Mutations in a nanobody designed against methylated-DNA--protein-cysteine methyltransferase

The target was methylated-DNA--protein-cysteine methyltransferase from leotiomyceta.

Target sequence: MSEVKSPSASSDFAMIGITAFQRKVYNLLLQIPSGKVSSYASLAKALSTAPRAVGGALRRNPYAPQVPCHRIICADGAIGGFKGEAQDAPSGMNQKEKLSLLKSEGVDFDENGQLVDEERWWNEFRV

Starting nanobody, numbered sequentially along its chain: DVQLVESGGGLVQPGGSLRLSCAASGRISSSYSMGWFRQAPGKEREFIGAIRLSIGRTYYALSEYGRFTISRDNSKNTLYLQMNSLRPEDTAVYYCAAARVGGLDNVDYIDYWGQGTLVTVSS

Structure prediction before any mutation:
């Protein structure tokens, strides 16, 4: 259980075989602590790019869950993952898997898929 | 059919405050979120914050920490953006928007936009 960070958990996590843009996105994801979440819009703003581009990088994440794309949720606090929504499947992960990972980190969502605890919201990205 | 109309923009000095309003002309389903965006000259439209209508909870883009507050008056069908400690970099056209829950992160999924209201922060 505690081996989740066999690769370095720091912003220096080595990533090969991915685009420069993917590397920037994944390095920022690594800054989000376990037990916290951020949004597509906040991550996109930190990178001065569009949320759609960020969503694409999250969908293609080959290092999940060590690079924690599951810690990105919708800007209105919805977990996402409704069938057919592109932003709902980080690294191909279905909503049930995302919910399970977040719950294991202490991040709870109610029966409407809404983030319960506003204290989980995190925004301290350093570019 | 729903129309969103922003108001309350204007010229304000740095450090000042402004309250923007977004009046909705029709019923917006409780399955929606409403939010505020802004677009500075030459920049992309960026998300400020949102309120999920079914539960009344607010969420903010992290860069606007503590300075901006979103609220809603259900009796008047109006969304507000209170902006405090304004800075010249807050100069932008401010837009109200509505989308189904989860849709505000992608402008293609936004069902309703307002026309925008200009805020200028200048000494």
């Amino acid at each position: 259980m505690s081996e989740v960070k066999s690769p370095s958990a720091s912003s220096d996590f080595a990533m090969i075989g991915i685009t420069a843009f993917q590397r920037k996105v994944y390095n920022l994801l690594l800054q989000i602590p376990s037990g916290k979440v951020s949004s597509y819009a906040s991550l996109a703003k930190a990178l001065s790019t569009a949320p759609r581009a960020v969503g694409g990088a999250l969908r293609r994440n080959p290092y999940a869950p060590q690079v924690p794309c599951h810690r990105i949720i919708c800007a209105d606090g919805a977990i996402g993952g409704f069938k057919g929504e592109a932003q709902d499947a980080p690294s191909g992960m279905n909503q049930k898997e995302k919910l399970s990972l977040l719950k294991s980190e202490g991040v709870d969502f109610d029966e409407n898929g809404q983030l319960v605890d506003e204290e989980r919201w995190w925004n301290e990205f350093r570019v | 059919d729903v129309q969103l109309v922003e108001s309350g923009g204007g010229l304000v000095q740095p450090g000042g405050s402004l309250r923007l309003s977004c009046a909705a002309s029709g019923r917006i389903s409780s399955s929606y979120s409403m939010g505020w965006f802004r677009q500075a000259p030459g920049k992309e439209r960026e998300f400020i914050g949102a309120i999920r209508l079914s539960i009344g909870r607010t969420y903010y883009a992290l860069s606007e920490y503590g300075r901006f507050t979103i609220s809603r008056d259900n009796s008047k069908n109006t969304l507000y953006l209170q902006m405090n400690s304004l800075r010249p970099e807050d100069t932008a056209v401010y837009y109200c928007a509505a989308a189904r829950v989860g849709g505000l992160d992608n402008v293609d999924y936004i069902d309703y936009w307002g026309q925008g209201t200009l805020v200028t922060v200048s000494s």

All structures and binding outcomes were computed, and none was measured.

Under S33D and I55T, predicted affinity went down relative to the starting design, which remained the reference. Binder Ser33 in CDR1 had hydrogen-bonded to target Asp76, and Ile55 in CDR2 had rested against target Gln114. The mutant could not be placed reliably. A carboxylate beside Asp76 would plausibly be repelled, although the two mutations were not separated.

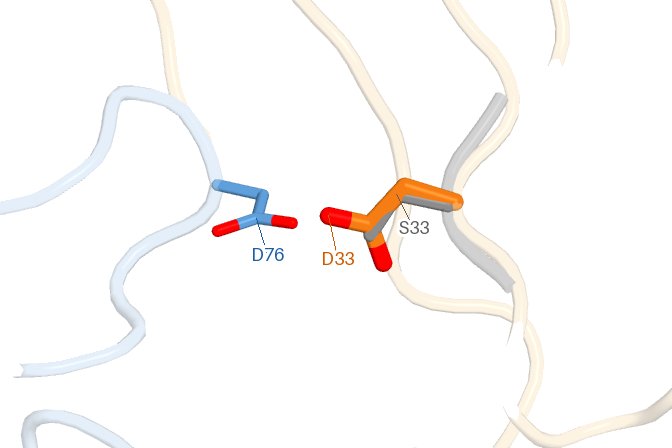
S33D overlaid on the reference pose near target Asp76, with the old side chain gray, the new one orange and the target blue. The close-ups each come from a single predicted structure, whose polar contacts are dashed; the text follows the consensus of the predictions, so the two can differ.

Once R57F and G102R were introduced, the nanobody became a weaker predicted binder. Its Arg57 in CDR2 had hydrogen-bonded to the backbone of target Leu115 and Val116, and the backbone of Gly102 in CDR3 to target Asp76. No dependable pose emerged. A phenyl ring cannot replace arginine's hydrogen bonds, and a long side chain at 102 may not have fitted.

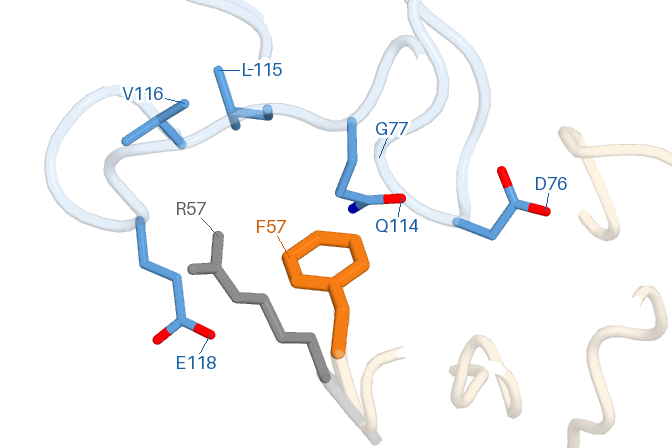
R57F overlaid on the reference pose near target Leu115, Val116 and Glu118.

With S33R, modelled binding deteriorated versus the reference. The binder's placement became uncertain, even though arginine could in principle pair with target Asp76. The space that serine occupied may have been too small for it.

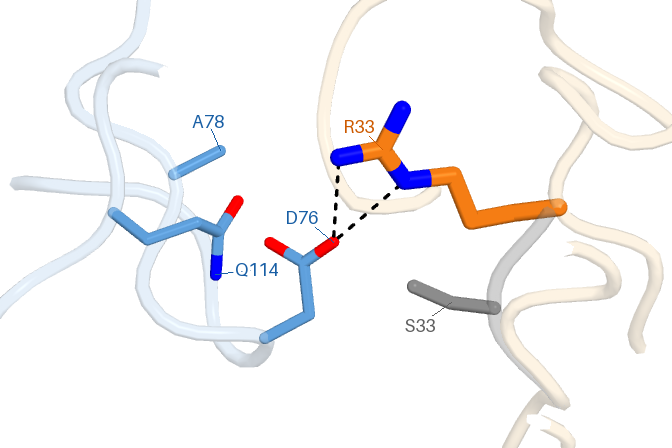
S33R with target Asp76, Ala78 and Gln114.

Bearing S33G and Y59L, the nanobody was predicted to bind less strongly. Its Tyr59 in CDR2 had lain against target Asp76, Gly77, Gln114 and Leu115 and hydrogen-bonded to Gln114. The new pose was unresolved. Each mutation removed a hydrogen-bonding hydroxyl, so either could have contributed.

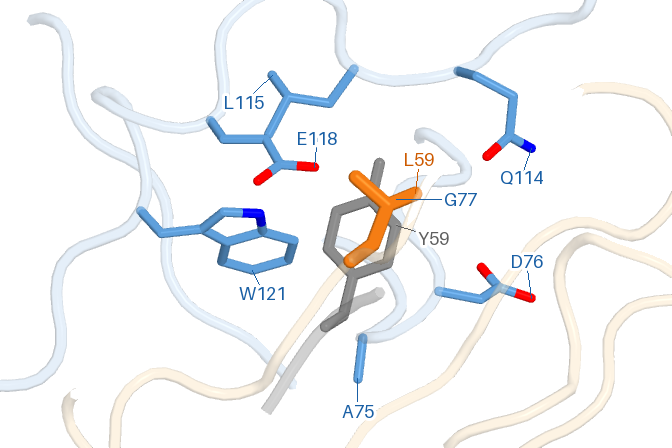
Y59L with target Asp76, Gly77, Gln114 and Leu115.

Judged against the reference, V107E and Y109E conferred greatly improved predicted binding. In CDR3, Val107 had made no persistent contact and Tyr109 had only grazed target Glu85, and neither glutamate engaged the target steadily. Elsewhere, binder Arg57 gained packing and a salt bridge with target Glu118, while binder Asp105 lost its hydrogen bond to the backbone of target Ala41. Added negative charge near target Arg52 may have helped, but the contacts did not clearly explain so large a gain. Both mutations were carried forward in the new reference.

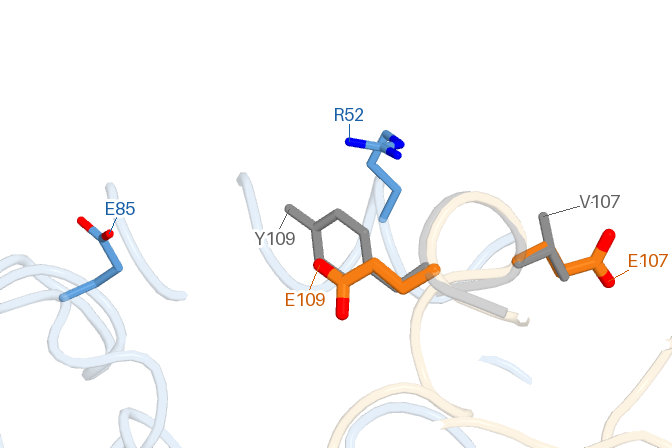
V107E and Y109E with target Arg52 and Glu85.

The predicted outcome for Y59T, compared with this reference, was a gain. The binder's tyrosine had packed against target Asp76, Gly77 and Trp121 and hydrogen-bonded to Gln114. Threonine kept the Asp76 contact and hydrogen-bonded to Glu118 and Trp121 instead.

The pose also shifted, bringing binder Arg52, Ile55 and Arg57 against target Asp76, Asn112 and Gln114, respectively. Binder Phe47 and Arg57 lost their respective packing with target Ala41 and Glu118, and the backbone of binder Tyr60 lost a hydrogen bond to target Asn123. A smaller side chain that retained a hydroxyl may have let CDR2 settle more closely. This design became the reference.

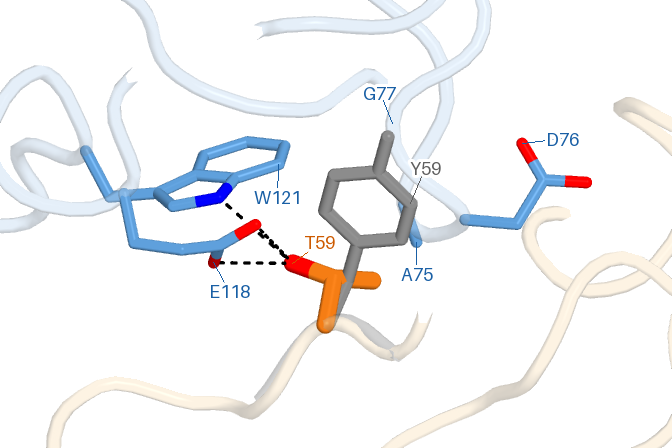
Y59T with target Asp76, Glu118 and Trp121, the previous binder overlaid on the new pose.

Under T59R and D105N, computed affinity fell sharply. Arginine replaced the threonine that bonded to target Glu118 and Trp121. Asparagine removed the charge of binder Asp105 in CDR3, which had hydrogen-bonded to the backbone of target Tyr40, Ala41 and Ala75. Backbone amides at the start of a helix generally suit a carboxylate, but without a reliable pose or separate mutants the cause remained open.

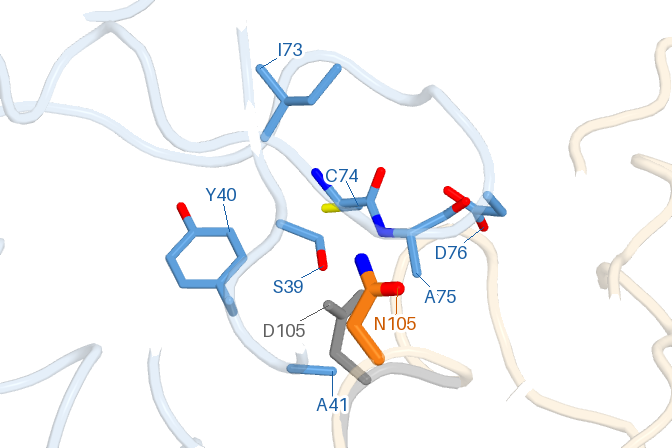
D105N overlaid on the reference pose near target Tyr40, Ala41 and Ala75.

Once R52D and R57K were introduced, the nanobody became a much weaker binder in the model, with no clear pose. Binder Arg52 in CDR2 had lain against target Asp76 and hydrogen-bonded to Gln114 and the Asn112 backbone. Aspartate would shorten that reach and bring like charge toward Asp76. Lysine at 57 might preserve the salt bridge to target Asp110, but would less readily reproduce arginine's bonds to the target backbone.

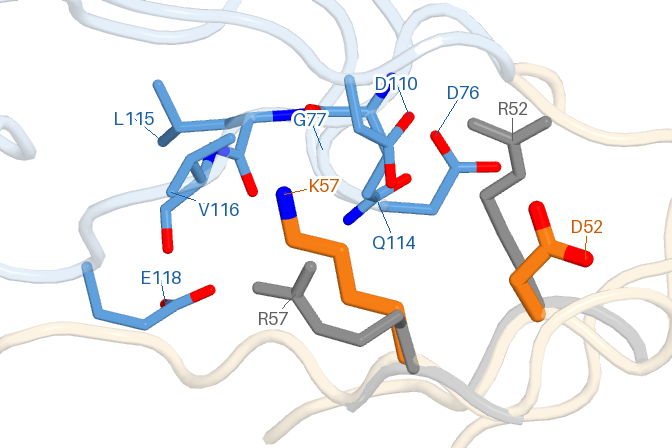
R52D and R57K overlaid on the reference pose near target Asp76, Asp110, Gln114 and Val116.

With G102L, predicted binding deteriorated greatly versus the reference. The binder's glycine had bonded to target Asp76 through its backbone, and the mutant could not be positioned with confidence. Leucine probably obstructed this close approach or disfavored the loop conformation it required.

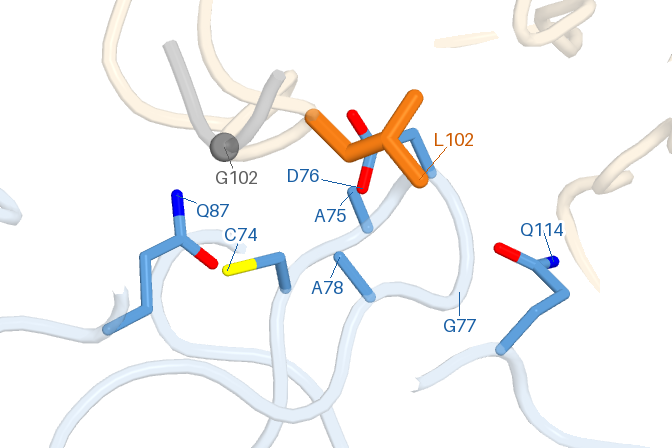
G102L overlaid on the reference pose near target Cys74, Asp76 and Ala78.

Bearing R52T and I55Q, the nanobody was expected to bind far less strongly. Its Thr52 only brushed target Asp76 and Gln114, without arginine's hydrogen bonds, and Gln55 made glancing contact where isoleucine had packed against target Asn112 and Gln114. Binder Asp105 also lost its bond to the target Tyr40 backbone, and binder Glu109 lost the salt bridge it made to target Arg52 in the reference. Loosening CDR2 thus appeared to disturb CDR3 as well.

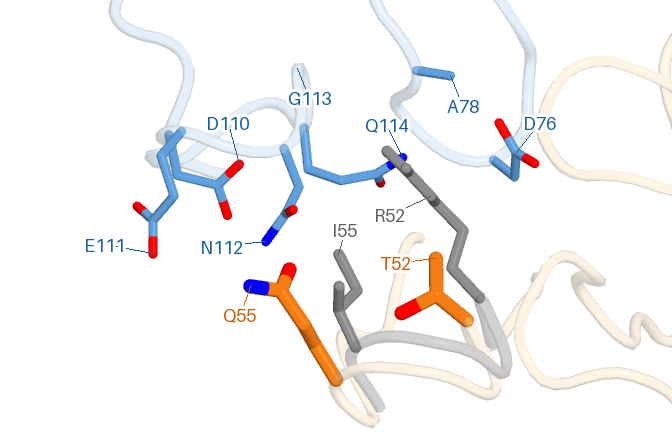
R52T and I55Q with target Asp76, Asn112 and Gln114.

Judged against the reference, V101K and G102R conferred greatly diminished predicted binding. Binder Val101 had only skimmed target Asp76 and Ala78, and the mutant had no trustworthy pose. Any attraction to Asp76 seemed insufficient, perhaps because Gly102 was again replaced by a bulky residue.

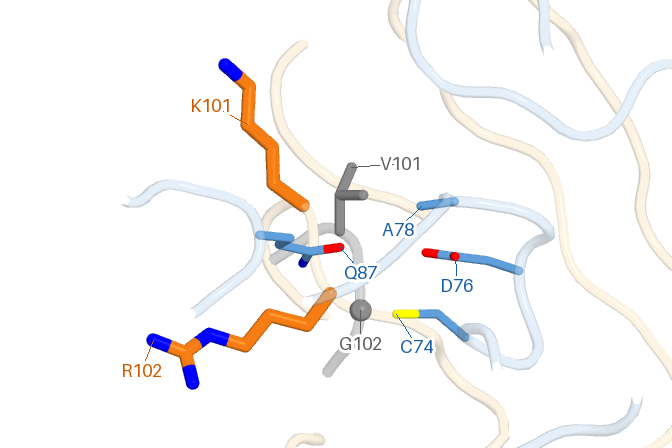
V101K and G102R overlaid on the reference pose near target Asp76, Ala78 and Gln87.

The computed outcome for V101H, compared with the reference, was a large loss. Histidine retained valine's faint contacts with target Asp76 and Ala78 and added equally faint ones with Lys83, Gly84 and Glu85. These contacts did not explain the loss.

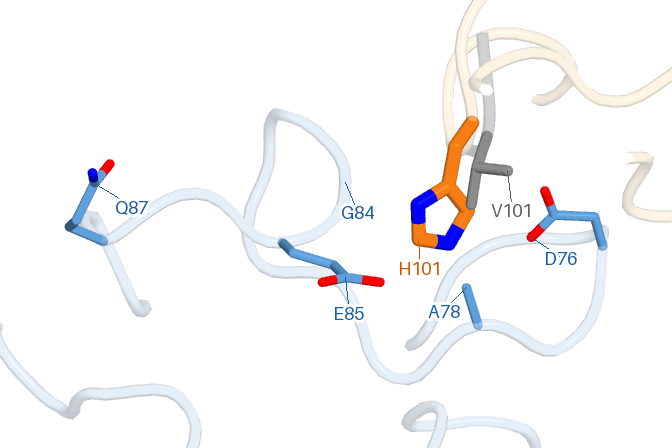
V101H with target Asp76, Ala78, Gly84 and Glu85.

Under I55N, predicted affinity dropped steeply. Asparagine made no lasting contact where isoleucine had covered target Asn112 and Gln114. Binder Arg52 also lost its packing against target Asp76, and binder Glu109 its salt bridge to target Arg52. Although polar, the Asn112 and Gln114 patch seemed better served by a nonpolar partner.

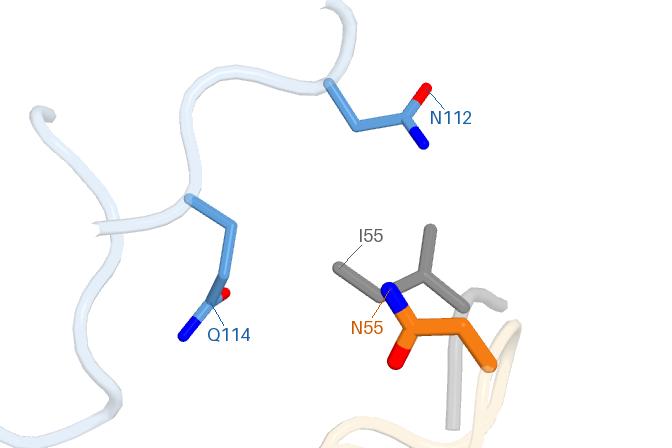
I55N with target Asn112 and Gln114.

Once T59Y and G102E were introduced, the nanobody became a far weaker predicted binder, with an uncertain pose. Restoring tyrosine undid the earlier favorable mutation and removed the threonine bonded to target Glu118 and Trp121. Glutamate at 102 may have added both crowding and repulsion near target Asp76.

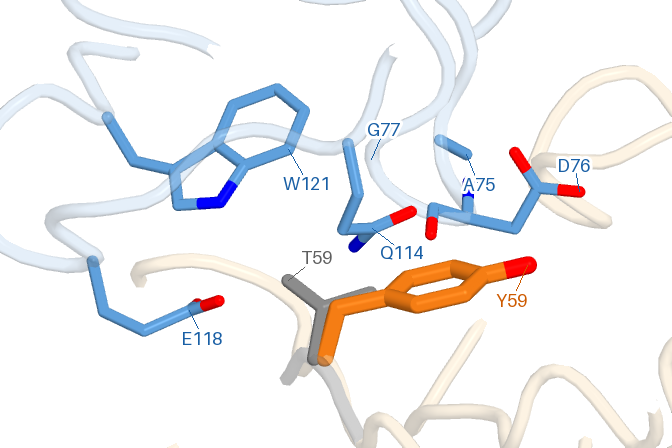
T59Y overlaid on the reference pose near target Asp76, Glu118 and Trp121.

With V101G, modelled binding deteriorated severely versus the reference. No reliable complex emerged, which valine's marginal contacts did not account for. Since histidine also fared poorly here, the branched valine may have helped to shape CDR3.

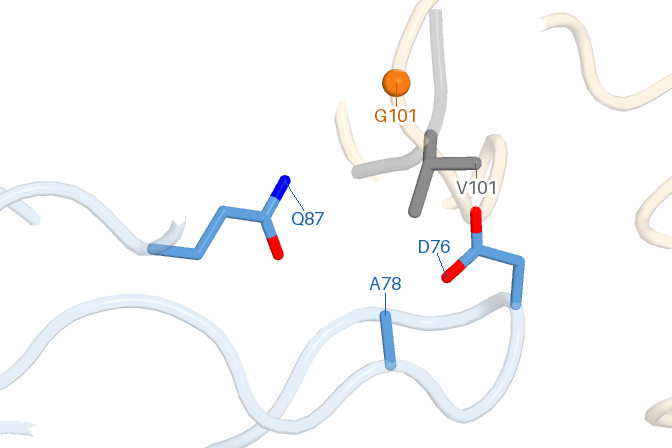
V101G overlaid on the reference pose near target Asp76, Ala78 and Gln87.

Bearing D105Q, the nanobody was predicted to bind much less strongly. Glutamine still lay against target Tyr40 and Cys74 but lost the hydrogen bonds to the backbone of Tyr40, Ala41 and Ala75. Binder Leu62 also lost its packing against target Trp121 and Trp122, and the salt bridge from binder Glu109 disappeared. The site appeared to favor a short, charged acceptor over a longer, neutral one.

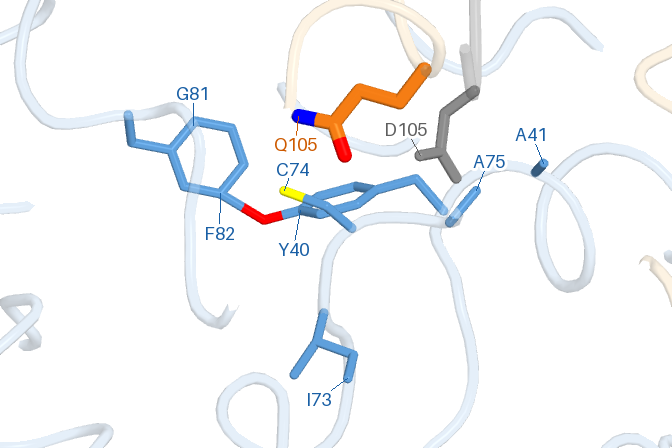
D105Q with target Tyr40, Ala41, Cys74 and Ala75.

The best design overall carried Y59T, V107E and Y109E. Its predicted binding was far better than that of the starting design, and its interface was modelled with moderate confidence.

Final sequence: DVQLVESGGGLVQPGGSLRLSCAASGRISSSYSMGWFRQAPGKEREFIGAIRLSIGRTTYALSEYGRFTISRDNSKNTLYLQMNSLRPEDTAVYYCAAARVGGLDNEDEIDYWGQGTLVTVSS

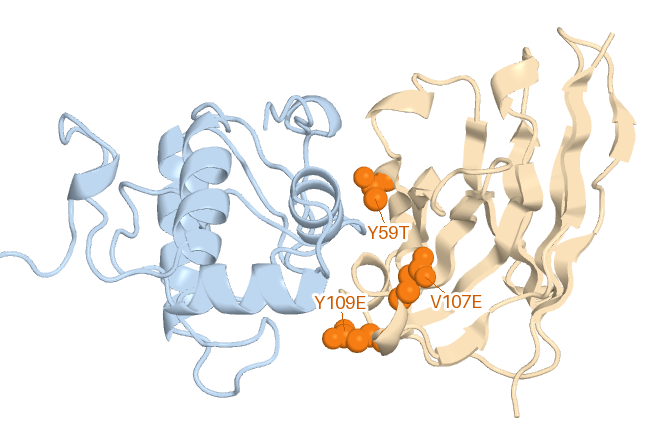
The final complex, with the target pale blue, the binder pale orange and the side chains changed from the start as orange spheres.

The predictions favored a binder that surrounded target Asp76 with small residues: Ser33 and the Gly102 backbone for hydrogen bonds, Ala50 for packing, and Thr59, which also bonded to target Glu118 and Trp121. Along the target loop from Asp110 to Val116, they favored long hydrogen-bond donors, binder Arg52 and Arg57, together with nonpolar Ile55. The short carboxylate of binder Asp105 engaged the target backbone at Tyr40, Ala41 and Ala75, while hydrophobic framework residues Phe47 and Leu62 covered target Ala75 and Trp121 to Asn123, respectively. Glutamates at binder positions 107 and 109 were favored as a pair, with Glu109 ultimately reaching target Arg52. The predictions argued against bulk at binder positions 33 and 102, polar replacements for Ile55, amides in place of Asp105, and exchanging Val101, despite its slight contact with the target.